Minibinder mutations against an acyl carrier protein

The binder covers a largely helical surface of the acyl carrier protein from Anaerosolibacter carboniphilus, where hydrophobic side chains lie between acidic ones. A minibinder of 94 residues, it meets this surface mainly with its first two helices. All structures and binding effects described here are computed rather than measured.

Target sequence: MLRNTTIKEMIQKSFDSLYESGMIENKIIATDDTVLIGPGSELDSVAFVTLFVDIEDRLRVETNEEIYLVLNEIHDFNPKENYLTVSVLIAFIENLLDGMR

Starting binder: QPFNLIFLLLSQLVVRFVRRQFGGNKELYKEALEVLEVYFGEFEAQPLTDKEYVEAFKELIEYVMEEFGVDDEEELEEIVEAMEELFEEEEENQ

A model of the two together, with the target as the first chain:
Amino acid sequence: MLRNTTIKEMIQKSFDSLYESGMIENKIIATDDTVLIGPGSELDSVAFVTLFVDIEDRLRVETNEEIYLVLNEIHDFNPKENYLTVSVLIAFIENLLDGMR
Amino acid sequence: QPFNLIFLLLSQLVVRFVRRQFGGNKELYKEALEVLEVYFGEFEAQPLTDKEYVEAFKELIEYVMEEFGVDDEEELEEIVEAMEELFEEEEENQ
Repeated sequence: MLRNTTIKEMIQKSFDSLYESGMIENKIIATDDTVLIGPGSELDSVAFVTLFVDIEDRLRVETNEEIYLVLNEIHDFNPKENYLTVSVLIAFIENLLDGMR
Repeated sequence: QPFNLIFLLLSQLVVRFVRRQFGGNKELYKEALEVLEVYFGEFEAQPLTDKEYVEAFKELIEYVMEEFGVDDEEELEEIVEAMEELFEEEEENQ
């Protein structure tokens, strides 16, 4: 089972991969407050979606399960806010992985 | 500014396809993502309806397959069906 710290490190690796592929011009540090969608985000739509797909691949490697980060489900998980942060994504992933046990 | 859900869901399908097809070749993957970046920007700049988004993304997939030499009609049909299912689900939620 992945820990919160390990999930954040995975997200950081995905940000680094985006930088290496040219999807973002500057390296982004994955902190709890880093905005993925909404005001304050440094990601355009293709970068955001590419980030999610890269995370899906990393999750598949670590768990040996097909895992999809479905935006409808993430939005329903945090319905109060019109933006999405790294901390919310981590909590969603933790919840998803707990459901697989 | 609220995000457009159908646009993002369709974008996920296309990027997953590109990652699956080209993720093993860094240069080809980067080229494919650059194409997507151009078209996603054009789609976001226009006030498209959900149906227009579905048609635009179908054309984008066909273009990417032709431009990058992907000849897999079965996968094309599966992606198109997934796009149609997303559209039908969004209509029901109106």

Each step mutates the reference, meaning the best design so far, which is initially the starting binder. Residues belong to the binder unless identified as the target's.

Step 1. Q: Phe3 touches target Ile37, Gln12 touches target Val49 and Leu71 and hydrogen-bonds to the target's Leu69 backbone, Phe40 meets target Val46, and Glu90 grazes target Asn72. Is combining Phe3 to Tyr, Gln12 to Asn, Phe40 to Tyr and Glu90 to Asp an upgrade for binding? A: No, it is a large predicted downgrade. Tyr3 adds a hydrogen bond to target His75, but Asn12 loses the backbone bond, probably because it is one carbon shorter.

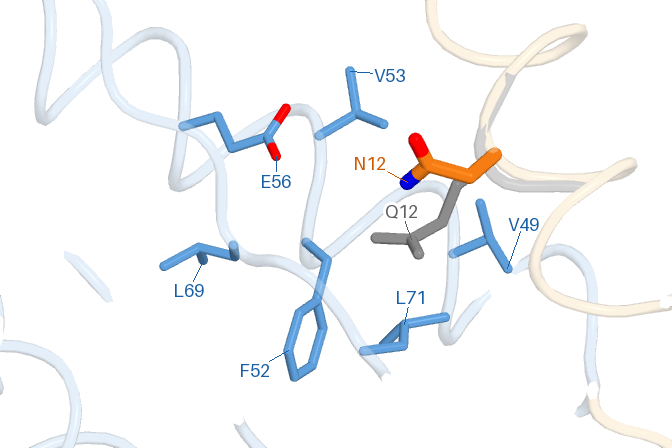
Gln12 to Asn near target Val49, Leu69 and Leu71, with the old side chain gray, the new one orange and target residues blue. In every panel, a dashed line is a polar contact in that particular model; only those that persist from model to model count as bonds in the text.

Step 2. Q: In helix 1, Leu5 touches target Asn72 and Val15 covers target Val49, Thr50 and Val53; in helix 2, Glu37 lies against target Val46, near target Asp44. Is a colleague right that Leu5 to Asp, Val15 to Ile and Glu37 to Gly weaken binding? A: No, predicted binding is comparable, and the reference stays. Ile15 keeps the same partners, Asp5 loses contact, and Asn4 reaches target Asn72 and His75. Removing the repulsion between Glu37 and target Asp44 may offset lost packing.

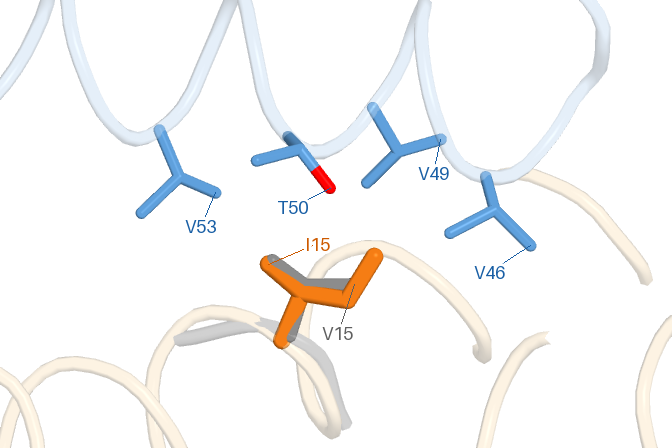
Val15 to Ile beside target Val49, Thr50 and Val53.

Step 3. Q: Arg16 and Arg19 in helix 1 form salt bridges, the first with target Glu56 and the second with target Asp54 and Asp57. Leu5 meets target Asn72, and Leu36 skims target Val46. Can a variant with Leu5 to Ser, Arg16 to Tyr, Arg19 to Phe and Leu36 to Val out-bind the reference? A: No, it is predicted to fall far short. No reliable bound arrangement emerges, plausibly because neutral rings cannot replace positive charges facing an acidic patch.

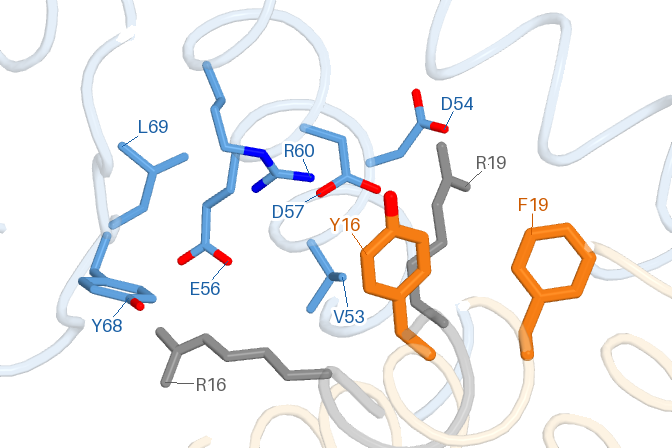
Arg16 to Tyr and Arg19 to Phe, overlaid on the reference pose, near target Asp54, Glu56 and Asp57.

Step 4. Q: Ser11 and Gln12 touch target Val49, Arg19 pairs with target Asp54 and Asp57, and Lys30 meets target Ser21. Do Ser11 to Thr, Gln12 to Ala, Arg19 to Met and Lys30 to Pro together favor or disfavor binding? A: They strongly disfavor predicted binding. The binder's placement becomes uncertain. Alanine and methionine lack the polar groups they replace, and proline may disrupt helix 2.

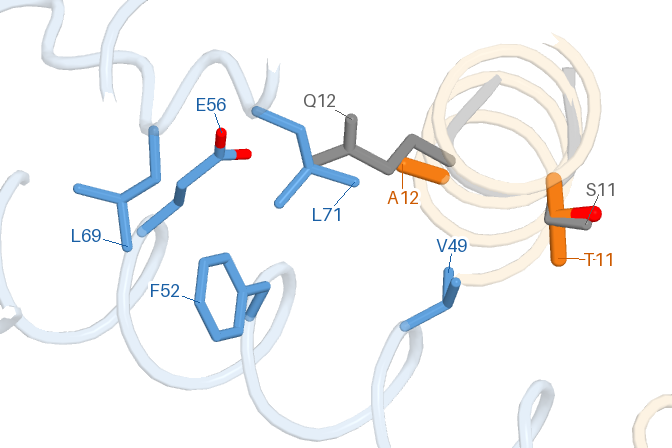
Gln12 to Ala and Ser11 to Thr near target Val49, Leu69 and Leu71.

Step 5. Q: Leu5 touches target Asn72, Phe7 touches target Ser45, Gln12 bonds to the target's Leu69 backbone, and Arg19 bridges target Asp54 and Asp57. Is the interaction likely to be reinforced by Leu5 to Gly, Phe7 to Thr, Gln12 to Lys and Arg19 to Ser? A: No, it is predicted to be undermined. The binder shifts, and Lys12 keeps the backbone bond while pairing with target Glu56. The other mutated positions lose steady contact, which probably outweighs that gain.

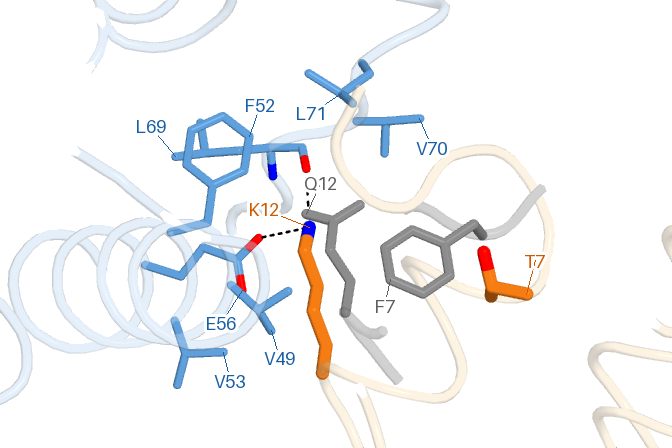
Gln12 to Lys and Phe7 to Thr with target Phe52, Glu56 and Leu69.

Step 6. Q: Along helix 2, Tyr29 grazes target Thr50, Leu33 rests on target Met23 and Thr50, and Glu44 hydrogen-bonds to target Ser45. What are Tyr29 to Phe, Leu33 to Lys and Glu44 to Arg likely to do to binding? A: They are predicted to diminish it greatly. Phe29 gains packing, Lys33 pairs with target Asp44, and Arg44 keeps the hydrogen bond. However, the binder shifts, and the resulting loss of helix 1 contacts with target Tyr68 and Leu71 may cost more.

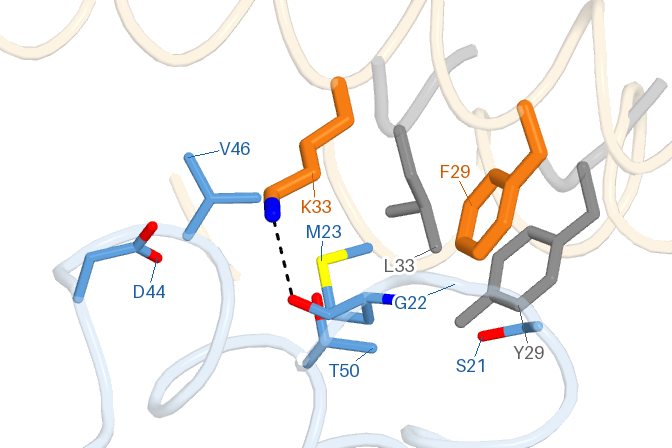
Leu33 to Lys and Tyr29 to Phe near target Ser21, Met23 and Asp44.

Step 7. Q: Phe3, in the opening loop, touches target Ile37, while Val15 and Arg19 share target Val53 and Arg19 bridges target Asp54 and Asp57. Are Phe3 to Asn, Val15 to Met and Arg19 to Thr an upgrade? A: No, they are a computed downgrade. Met15 keeps valine's partners, but Asn3 disengages and Thr19 retains only target Val53. The missing ring and salt bridges are plausible causes.

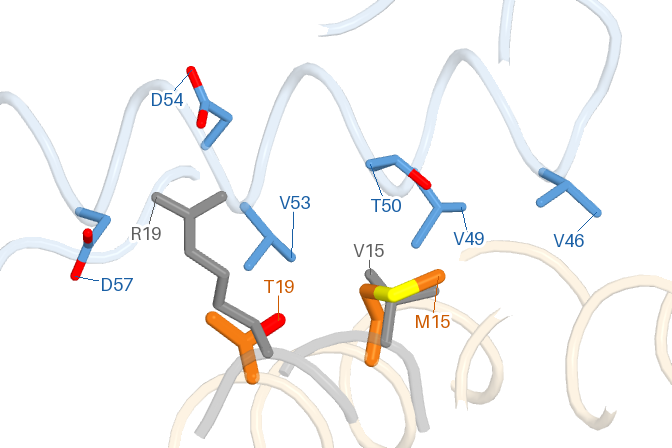
Val15 to Met and Arg19 to Thr beside target Val53, Asp54 and Asp57.

Step 8. Q: Val15 and Arg16 lean on target Val53, Phe40 meets target Val46, and Glu44 bonds to target Ser45. Is it true, as a colleague thinks, that Val15 to Pro, Arg16 to Tyr, Phe40 to Val and Glu44 to Asp give poorer binding? A: Yes, predicted binding is far poorer. No dependable complex emerges. Proline may distort helix 1, and tyrosine cannot reproduce the salt bridge to target Glu56.

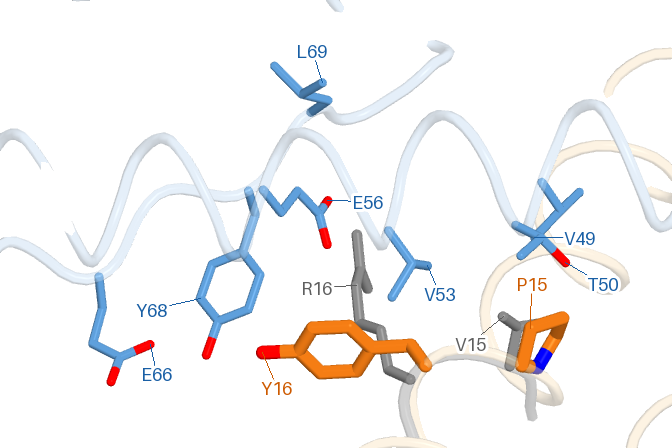
Arg16 to Tyr and Val15 to Pro, overlaid on the reference pose, near target Val53, Glu56 and Tyr68.

Step 9. Q: Leu9 brushes target Leu71 and Asn72, Glu37 sits by target Asp44 and Val46, and Glu44 bonds to target Ser45. Can Leu9 to Lys, Glu37 to Val and Glu44 to Leu let a variant out-bind the reference? A: No, it falls far short in the prediction. Val37 touches target Met23 and Val46 without charge repulsion. Leu44 cannot hydrogen-bond through its side chain, however, and that loss may contribute, along with reduced packing by Leu5 and Leu33.

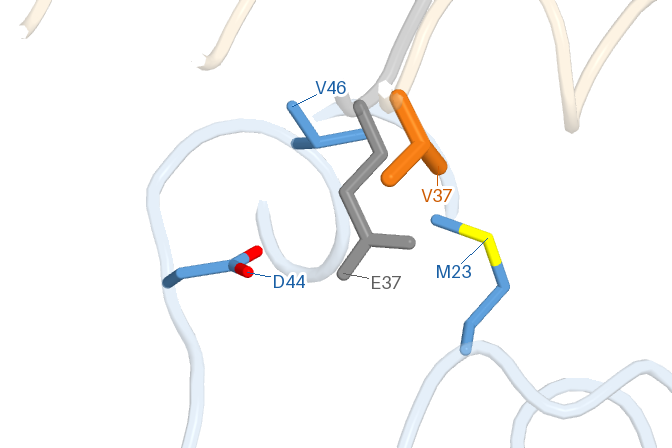
Glu37 to Val beside target Met23, Asp44 and Val46.

Step 10. Q: Leu5 meets target Asn72, while Leu33, Phe40 and Glu44 engage target Met23, Val46 and Ser45, respectively. Do Leu5 to Glu, Leu33 to Gln, Phe40 to Tyr and Glu44 to Lys favor or disfavor binding? A: They heavily disfavor modelled binding. The binder moves: Tyr40 keeps its contact, Glu5 disengages, and Gln33 and Lys44 only skim the target. Helix 2 probably suffers from losing both packing and a hydrogen bond.

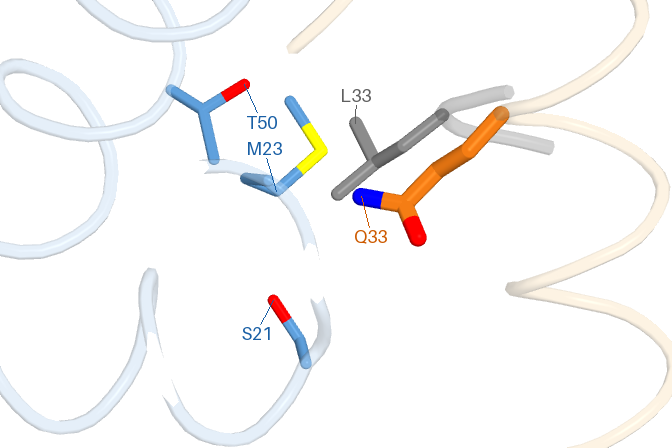
Leu33 to Gln near target Ser21, Met23 and Thr50.

Step 11. Q: Phe7 touches target Ser45, Arg16 engages target Val53, Glu56 and Tyr68, and Leu9 and Tyr29 make only glancing contact. Will Phe7 to Tyr, Leu9 to Tyr, Arg16 to Gln and Tyr29 to Arg reinforce the interaction? A: No, they are expected to undermine it severely. The binder cannot be placed reliably, so contacts offer no explanation, though the lost charge at position 16 is a suspect.

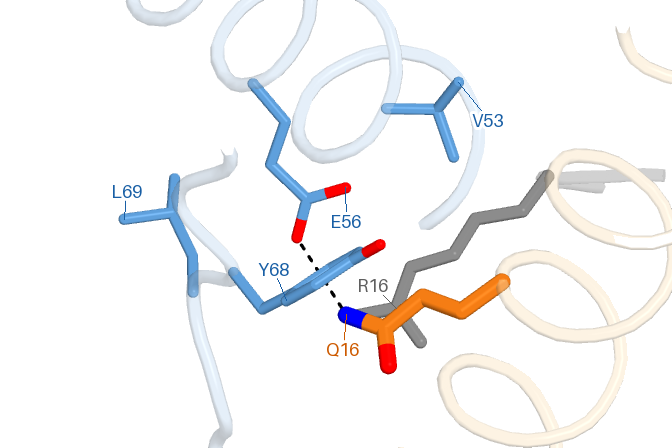
Arg16 to Gln near target Val53, Glu56 and Tyr68.

Step 12. Q: Leu8 nestles against target Phe48 and Leu71, Leu9 grazes target Asn72, Arg16 pairs with target Glu56, and Phe40 meets target Val46. What are Leu8 to Gln, Leu9 to Lys, Arg16 to Met and Phe40 to Tyr likely to do? A: They sharply diminish predicted binding. No trustworthy arrangement results, perhaps because a polar residue now faces a hydrophobic patch and a neutral one faces an acid.

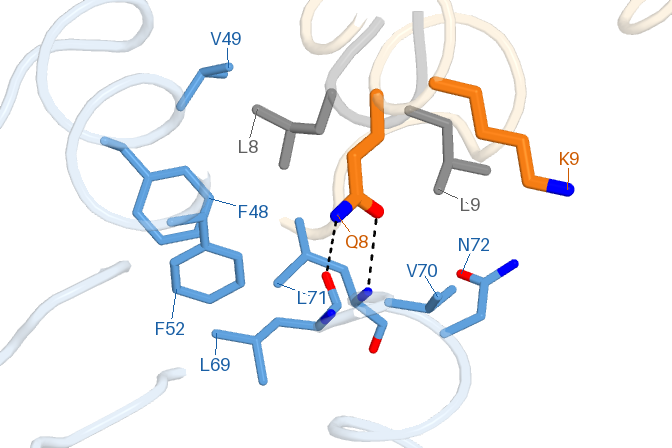
Leu8 to Gln and Leu9 to Lys near target Phe48, Leu71 and Asn72.

Step 13. Q: Leu5, Gln12, Leu33 and Phe40 contact target Asn72, Leu69, Met23 and Val46, respectively. Are Leu5 to Asn, Gln12 to Tyr, Leu33 to Phe and Phe40 to Asn an upgrade? A: No, the predicted downgrade is large. The complex is too uncertain to assign contacts, but tyrosine may fit poorly where glutamine reaches the target's backbone.

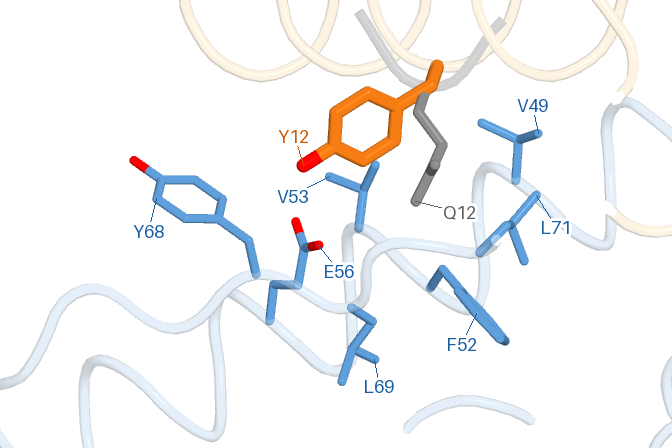
Gln12 to Tyr among target Val49, Phe52, Leu69 and Leu71.

Step 14. Q: Leu9 brushes target Leu71 and Asn72, Glu37 lies by target Asp44 and Val46, and Gly41 (helix 2) and Glu75 (helix 4) have no lasting contact. Is a colleague right to expect poorer binding from Leu9 to Gln, Glu37 to Lys, Gly41 to Leu and Glu75 to Ala? A: No, predicted binding is far stronger, and all four mutations enter the new reference. Lys37 turns repulsion into a salt bridge with target Asp44, while Gln9 settles against target Leu71 and hydrogen-bonds to the target's Asn72 backbone. Both plausibly help, although neither is tested alone. Leu41 and Ala75 make no steady contact but may stabilize their helices.

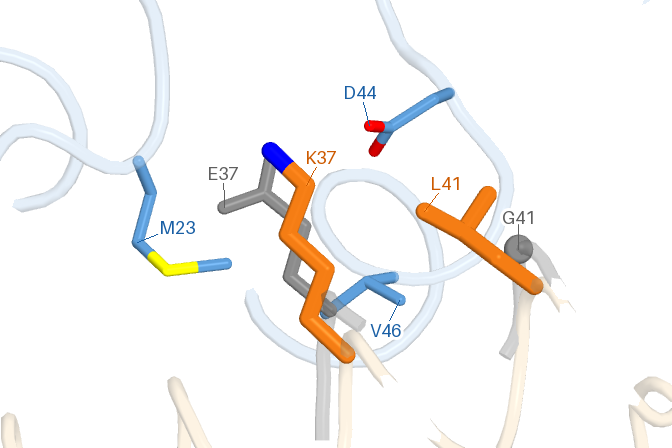
Glu37 to Lys and Gly41 to Leu near target Met23, Asp44 and Val46.

Step 15. Q: In this reference, Leu5 touches target His75, Phe7 target Ser45, and Phe40 target Val46. Can a variant with Leu5 to Ile, Phe7 to Leu and Phe40 to Met out-bind it? A: No, it is computed to fall short. Ile5 and Met40 stay engaged, but Leu7 loses contact and Phe3 leaves target Asn82 and Tyr83, suggesting a looser hold near the binder's N-terminus.

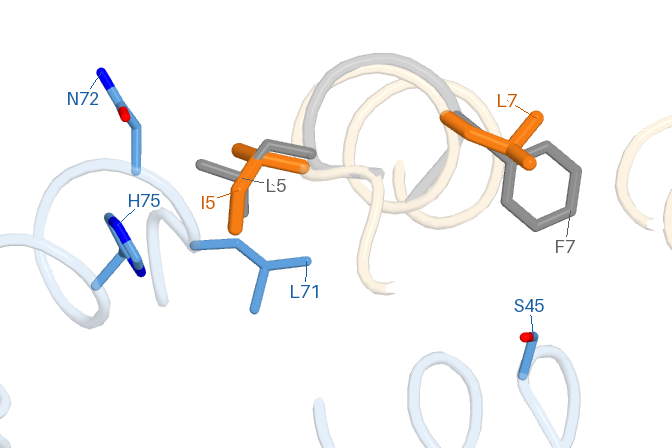
Leu5 to Ile and Phe7 to Leu near target Ser45, Asn72 and His75.

Step 16. Q: Gln12 now hydrogen-bonds to target Glu56 and Leu69, Leu33 touches target Met23, and Lys37 pairs with target Asp44. Are Gln12 to Trp, Leu33 to Phe and Lys37 to Tyr likely to reinforce the interaction? A: No, the modelled interaction is badly undermined. Trp12 spreads across the hydrophobic patch, reaching target Phe48 and Phe52, and the other rings add packing too. This apparently cannot repay the lost backbone bond and salt bridge.

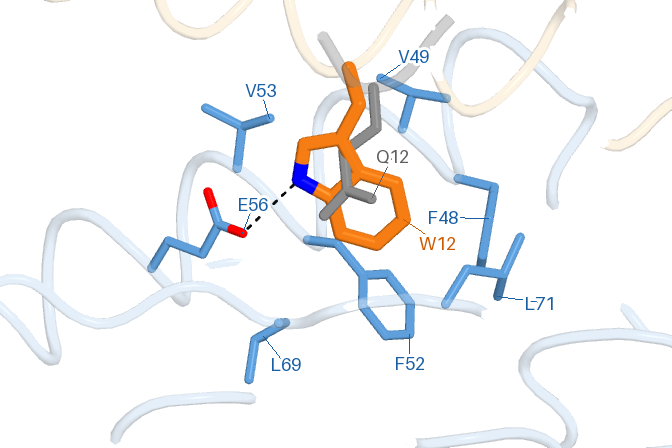
Gln12 to Trp among target Phe48, Val49, Phe52 and Leu69.

Step 17. Q: Leu8 touches target Ser45 and Phe48, Gln12 bonds to target Glu56 and Leu69, and Glu44 bonds to target Ser45. Do Leu8 to Val, Gln12 to Ile and Glu44 to Trp favor or disfavor binding? A: They are predicted to disfavor it strongly. Val8 meets target Leu71, Ile12 meets target Val49 and Phe52, and Trp44 finds no steady partner. Giving up hydrogen bonds on both helices is a likely cause.

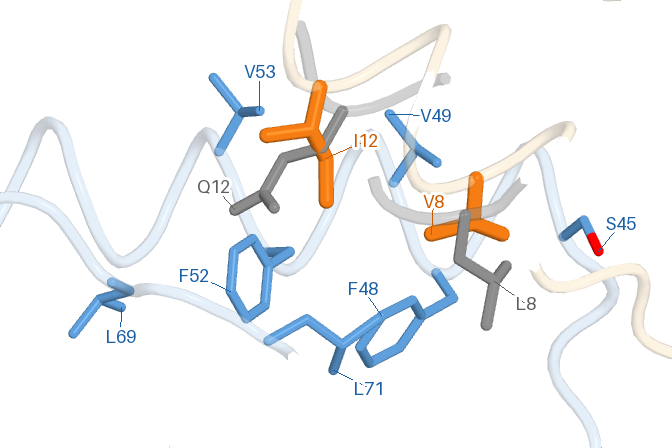
Gln12 to Ile and Leu8 to Val near target Phe48, Val49, Phe52 and Leu71.

Step 18. Q: Ser11 touches target Val49, Arg19 bridges target Asp54 and Asp57, and Phe40 rests on target Val46. What are Ser11 to Ala, Arg19 to Lys and Phe40 to Ile likely to do to binding? A: They are predicted to enhance it, and this variant becomes the reference. Ala11 and Ile40 keep their partners, Lys19 retains the salt bridge to target Asp54, and Leu41 now reaches target Val46. Alanine may better suit a helix facing valine, and isoleucine may let helix 2 settle closer, but the effects are not separated.

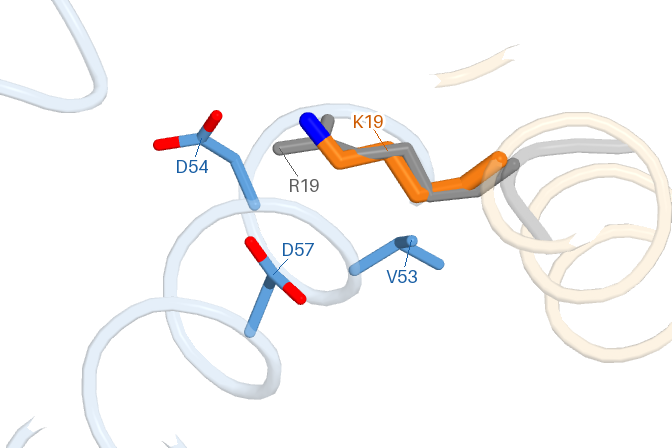
Arg19 to Lys beside target Val53, Asp54 and Asp57.

The best design overall carries the mutations of steps 14 and 18. It is predicted to bind far better than the starting binder, with a confidently modelled interface.

Final binder: QPFNLIFLQLAQLVVRFVKRQFGGNKELYKEALEVLKVYILEFEAQPLTDKEYVEAFKELIEYVMEEFGVDDEEALEEIVEAMEELFEEEEENQ

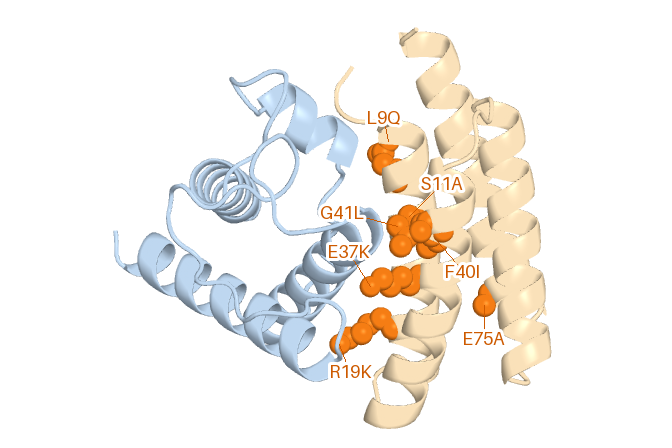
The final complex, with the target pale blue, the binder pale orange and side chains that differ from the start as orange spheres.

Against this target, the predictions favor modest hydrophobic side chains flanked by well-placed polar ones, though every lesson comes from grouped mutations. On helix 1, Leu8, Ala11 and Val15 cover the patch around target Phe48, Val49 and Val53. On helix 2, Leu33 covers target Met23 and Thr50, while Ile40 and Leu41 share target Val46. The ring of Phe3 rests against the target's loops.

The favored polar groups are glutamines at positions 9 and 12 for the target's backbone, Glu44 for target Ser45, and positive charges at 16, 19, 20 and 37 for target Glu56, Asp54, Glu66 and Asp44, respectively. The predictions argue against neutralizing positions 16 or 19, replacing Gln12, Leu33 or Glu44, putting proline in the contact helices, and trading hydrogen bonds or salt bridges for extra bulk.